The target is chemotaxis protein CheC from Methanosarcinaceae.

Target sequence: MNIILDKFYYDALDEVGNIGMGNATTALSQLVGKSVSVSGSAFTLLGLNKISSDSEYNRVGAIVKVVGDLNGGFLLMLNQKHSESLSEMLLEQHESDGYMRRSVLVEVANILAGAYYNSLSKFLDLSVIPSIPIISEGSPDDLLKKCSKHFNGKIEHVIGLTTLFEIESEDQYQSMSGDMYMLIDSISMKTILNRIDAMRT

Starting nanobody, numbered sequentially along the chain: QVQLQESGGGLVQAGGSLRLSCAASGFIFPLNDIGWYRQAPGKEREFVAAIYADGTTEYADSVKGRFTISRDNAKNTVYLQMNSLKPEDTAVYYCAAVLARNRKLRVYWGQGTQVTVSS

The structures and outcomes here are all model predictions, untested by experiment.

## Mutant 1

Do the binder mutations A53->P and K104->R tend to improve or spoil binding?

Prediction: They seem to do neither, so the starting design remains the running best. In CDR2, proline rests against target I132 as alanine does. In CDR3, arginine still lies against target E92, but trades lysine's salt bridge for a hydrogen bond to the backbone of target L91. Gains and losses appear to balance.

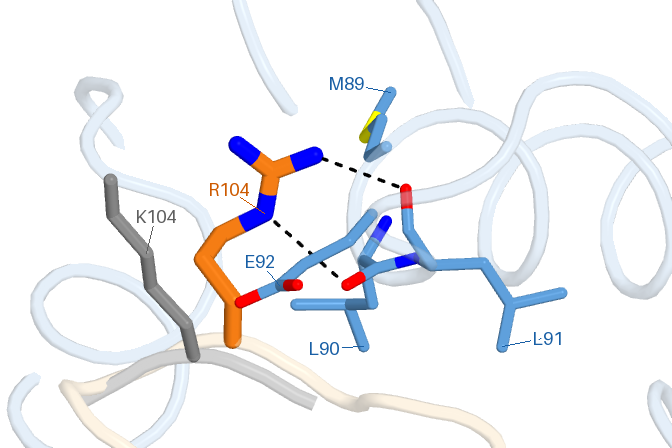
K104->R beside target L91 and E92, with the old side chain gray, the new one orange and target residues blue. The close-ups each come from a single predicted structure, whose polar contacts are dashed; some don't hold up in repeat predictions, and the text doesn't count them.

## Mutant 2

I need a binder at least as good as the running best. Does Y52->E with L105->Y and V107->Q clear that bar?

Prediction: No, it falls short. In the running best, Y52 of CDR2 lies against target Y99 and R102. In CDR3, L105 meets target L90, V104 and E107, while V107 meets target L91 and M100. The mutant cannot be placed reliably, but exchanging aromatic and aliphatic side chains for polar ones may cost hydrophobic contact.

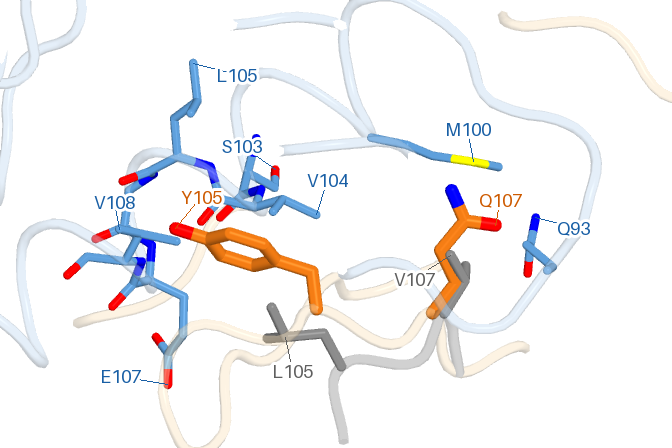
L105->Y and V107->Q laid onto the earlier pose, near target M100, V104 and E107.

## Mutant 3

Does V98->L with L105->Y show enhanced affinity over the running best?

Prediction: No, expected affinity is diminished. Both original CDR3 residues sit against a target helix, V98 at M100 and S103, and L105 at V104 and E107. Larger side chains may crowd this surface, though there is no dependable bound structure to confirm it.

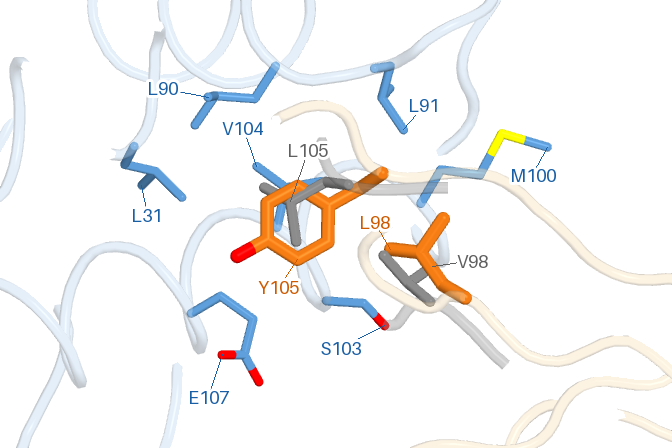
V98->L and L105->Y near target M100, S103, V104 and E107.

## Mutant 4

How does the mutant with A100->G and R106->H bind compared with the running best?

Prediction: It binds about as well in the model, and neither CDR3 mutation is kept. Alanine only grazes target E107, whereas glycine's backbone hydrogen-bonds to it. Histidine gives up arginine's salt bridge with target E92. The effects may cancel, or the bridge may contribute little.

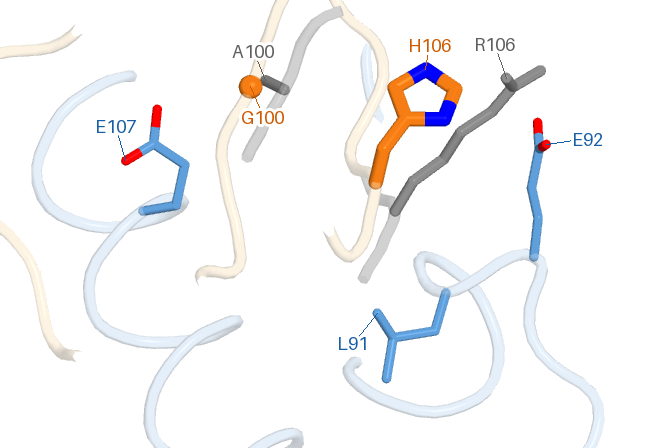
A100->G and R106->H with target L91, E92 and E107.

## Mutant 5

Could you tell me whether D33->N with I34->M tends to improve or spoil binding?

Prediction: The pair tends to spoil it. In CDR1, D33 hydrogen-bonds to target S103 and, through its backbone, to target Y99. Binder I34 hardly reaches the target, so methionine might act indirectly by shifting the loop. The mutant has no trustworthy pose, and this comparison cannot separate the two mutations.

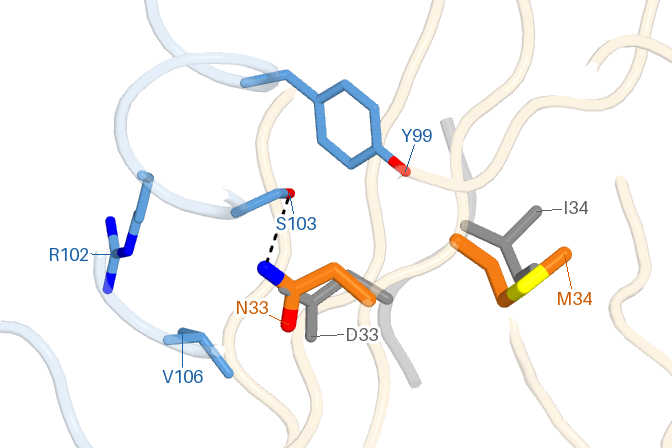
D33->N and I34->M near target Y99 and S103.

## Mutant 6

Is the mutant with A50->F and V98->H at least as good as the running best?

Prediction: No, it falls short. A50 in CDR2 sits directly against target Y99, and binder V98 against target M100 and S103. No convincing complex emerges, possibly because rings do not fit where these small side chains do.

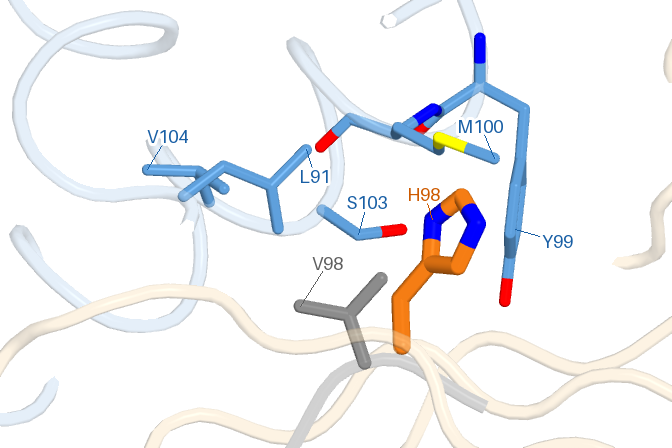
V98->H laid onto the earlier pose, near target Y99, M100 and S103.

## Mutant 7

Do G35->L, A50->W and D54->K together enhance affinity over the running best?

Prediction: No, modelled affinity is diminished, and the pose is uncertain. The backbone of G35 in CDR1 hydrogen-bonds to target Y99, which binder A50 also touches, so added bulk could take the tyrosine's space. Binder D54 lies at the edge of target R102, where lysine might add charge repulsion.

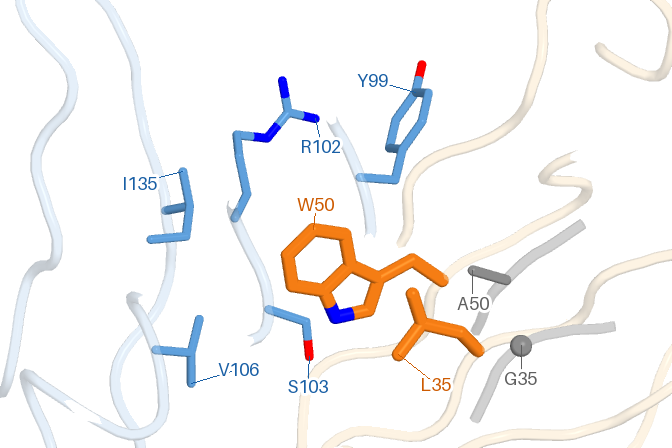
G35->L and A50->W near target Y99, R102 and S103.

## Mutant 8

How does the mutant with D33->N and K104->N bind compared with the running best?

Prediction: It binds more tightly in the model and becomes the running best. Binder N33 preserves aspartate's hydrogen bonds to target Y99 and S103 without the charge. Binder N104 makes no lasting contact, and both it and R106 lose their salt bridges to target E92. The contacts do not explain the gain, although a neutral amide may be easier to bury than a carboxylate.

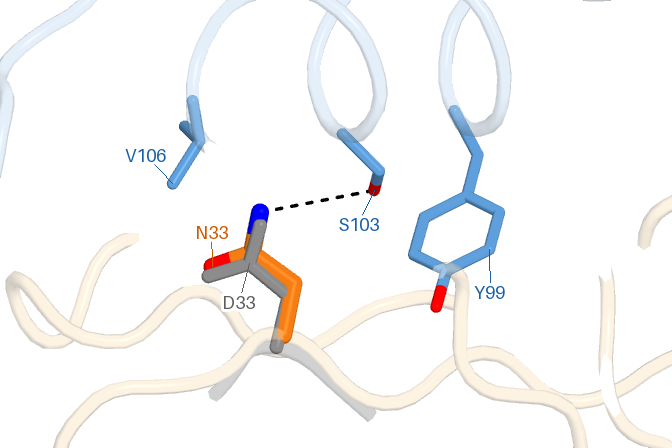
D33->N with target Y99, S103 and V106.

## Mutant 9

Do L31->F and G35->R tend to improve or spoil binding?

Prediction: They tend to spoil it badly. In the running best's CDR1, L31 touches target I132 and G35 bonds to target Y99. The mutant finds no reliable placement. A long, charged side chain so close to the tyrosine is a plausible cause, though phenylalanine may contribute.

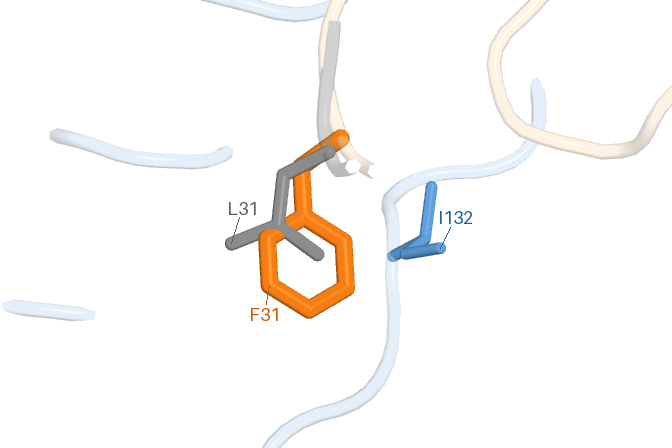
Binder L31->F laid onto the earlier pose, beside target I132.

## Mutant 10

The running best sets the bar. Does T56->S with L105->I clear it?

Prediction: Yes, and surpasses it, so both mutations are carried forward. In CDR2, serine keeps threonine's hydrogen bond to target R102. Leucine touches target L90 and E107, whereas isoleucine touches target L31, V104 and E107. Binder A100 also gains packing and a backbone hydrogen bond with target E107. The beta-branched side chain may suit this largely hydrophobic patch better, but its effect is not isolated.

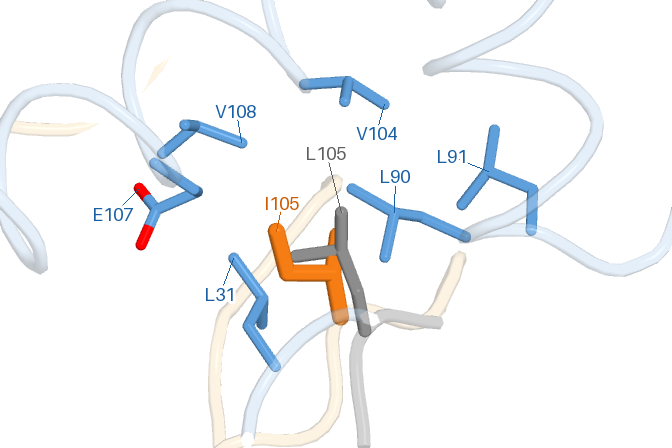
L105->I among target L31, L90, V104 and E107.

## Mutant 11

Do I34->M, R103->G and N104->R together enhance affinity over the running best?

Prediction: No, computed affinity is diminished. In CDR3, glycine drops R103's hydrogen bond to target Q30, while R104 gains a salt bridge with target E92. Methionine, like isoleucine, only brushes target Y99, yet backbone hydrogen bonds vanish between binder G35 and that tyrosine, and between binder A100 and target E107. A shift in CDR1 could be involved, as I34->M is also in mutant 5.

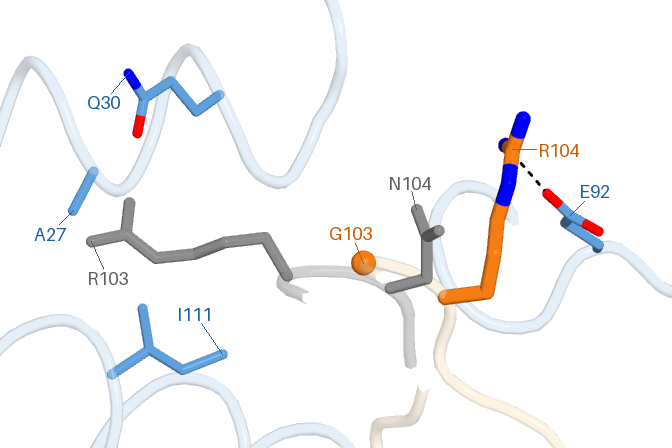
R103->G and N104->R near target Q30 and E92.

## Mutant 12

How does the mutant with G35->F and V98->I bind compared with the running best?

Prediction: It binds far more weakly in the model. Phenylalanine touches target Y99 and S103, but the tyrosine loses its hydrogen bonds to the binder backbone at 33 and 35, and its packing with binder Y37 and A50. Isoleucine keeps target S103 while exchanging Y99 and V104 for M100. The new ring probably unseats the tyrosine, and a fresh salt bridge from binder E58 to target R102 does not compensate.

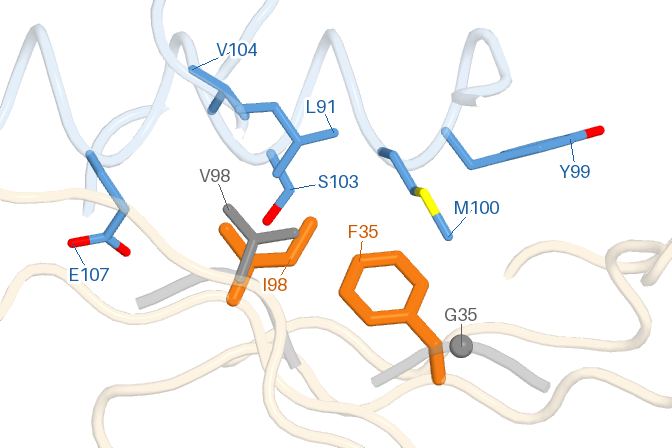
G35->F and V98->I with target Y99, M100 and S103.

## Mutant 13

Could you tell me whether Y52->R with V98->Y tends to improve or spoil binding?

Prediction: The pair tends to spoil it severely, leaving no credible pose. Binder Y52 lies against target Y99 and R102, so arginine would bring like charges together. Binder V98 fits against target Y99, S103 and V104, where a tyrosine may be too large.

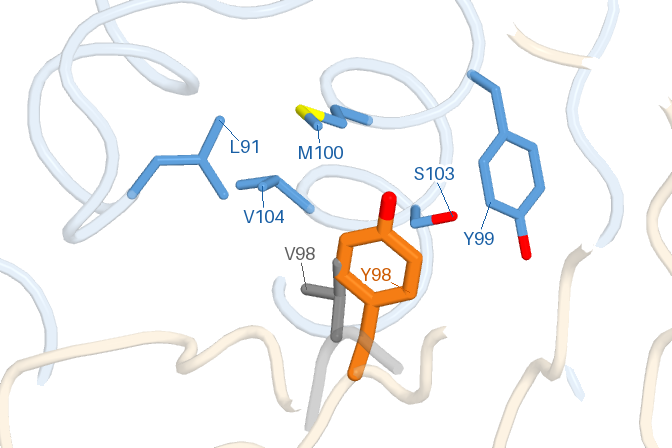
V98->Y near target Y99, S103 and V104.

## Mutant 14

I need to match the running best at least. Does G35->I with A50->F and I105->K manage that?

Prediction: No, it falls far short, and its placement is unresolved. The old contacts suggest two problems: bulk at binder positions 35 and 50 crowds target Y99, and lysine brings a charge toward hydrophobic target L31 and V104, even with target E107 nearby.

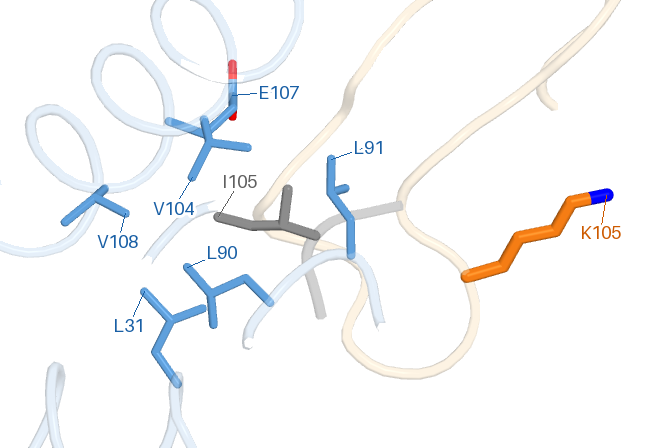
I105->K laid onto the earlier pose, near target L31, V104 and E107.

## Mutant 15

Does A96->W with R103->H show enhanced affinity over the running best?

Prediction: No, expected affinity is greatly diminished. A96, at the base of CDR3, hydrogen-bonds through its backbone to target Y99, and binder R103 bonds to target Q30. Tryptophan may obstruct the tyrosine's approach, though the mutant's contacts cannot be assigned with confidence.

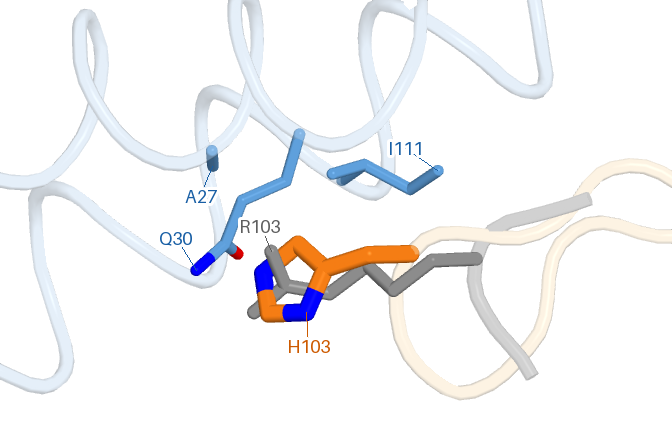
R103->H near target A27, Q30 and I111.

## Mutant 16

How does the mutant with G35->Y, A50->W and R106->A bind compared with the running best?

Prediction: Its modelled binding is much weaker, with no well-defined pose. Binder R106 only skims target L91, so it has little contact to lose. The likelier trouble is placing two large rings where G35 and A50 accommodate target Y99.

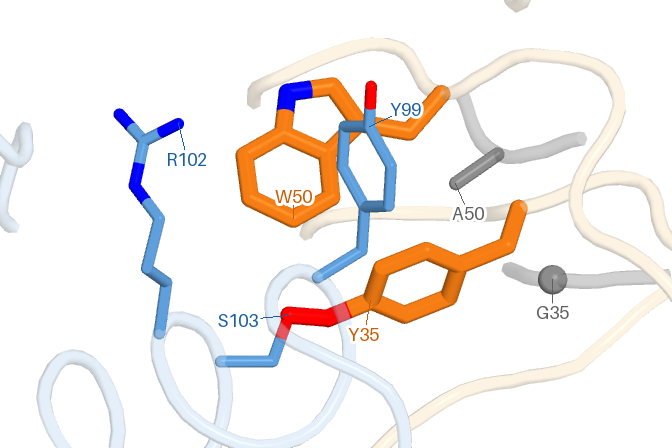
G35->Y and A50->W near target Y99, R102 and S103.

## Mutant 17

Do E58->D, R103->G and N104->R together tend to improve or spoil binding?

Prediction: They tend to improve it, and all three enter the running best. Binder R104 gains a salt bridge with target E92, while G103 gives up the bond to target Q30 and A100 its bond to target E107. In CDR2, aspartate loses glutamate's glancing contact with target G98 and Y99.

Mutant 11 shares both CDR3 mutations but, unlike this one, loses G35's bond to target Y99. The opposite outcomes therefore point to harm from I34->M, help from E58->D, or both.

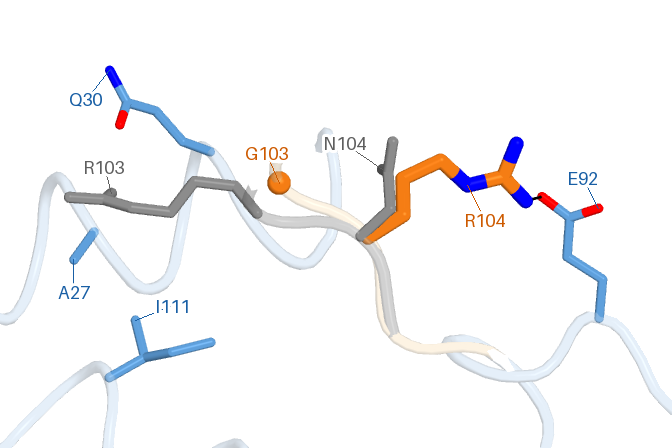
R103->G and N104->R with target Q30 and E92.

## Mutant 18

Is the mutant with G35->H and I105->Y at least as good as the running best?

Prediction: No, it falls far short. Tyrosine retains isoleucine's partners, adds target L90 and L91, and pairs its backbone with those of target L90 and E92. Histidine touches target Y99 and M100 and bonds to S103. However, binder N33 loses both hydrogen bonds, and target Y99 also loses its bond to position 35 and its packing with binder Y37. Disrupting this site apparently outweighs the added contacts.

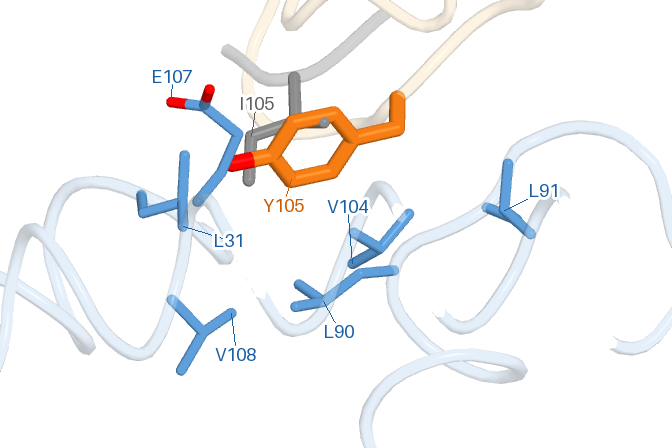
I105->Y among target L31, L90, L91, V104 and E107.

## What the predictions favor

The overall best is mutant 17: QVQLQESGGGLVQAGGSLRLSCAASGFIFPLNNIGWYRQAPGKEREFVAAIYADGSTDYADSVKGRFTISRDNAKNTVYLQMNSLKPEDTAVYYCAAVLARNGRIRVYWGQGTQVTVSS

It carries D33->N, T56->S, E58->D, R103->G, K104->R and L105->I relative to the start. It is predicted to bind far better, with moderate confidence in the interface.

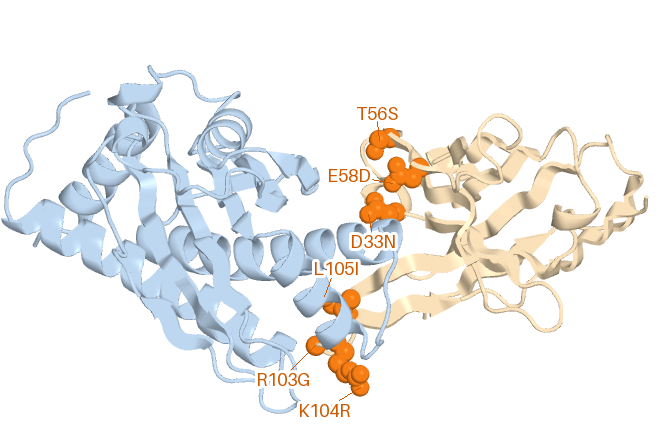
The final complex, with the target pale blue, the binder pale orange and side chains that differ from the start as orange spheres.

Above all, the predictions favor an open pocket for target Y99. The binder backbone at N33, G35 and A96 supplies hydrogen bonds, while Y37, F47, A50, Y52 and V98 surround the ring. Favored designs keep glycine at 35, alanine at 50 and 96, an aromatic at 52 and compact valine at 98.

Beside the pocket, hydrophobic binder V107 and W109 cover target M100, and I105 meets target L31 and V104. Polar contacts join binder N33 to target S103, and binder D54 and S56 to target R102. The salt bridge from binder R104 to target E92 appears optional.

The predictions disfavor every tested combination with added bulk at binder positions 35, 50, 96 or 98, a charge at 52, methionine at 34, or tyrosine or lysine at 105. These mutations never come alone, so individual blame is uncertain, but the most consistent warning is against filling the space that target Y99 occupies.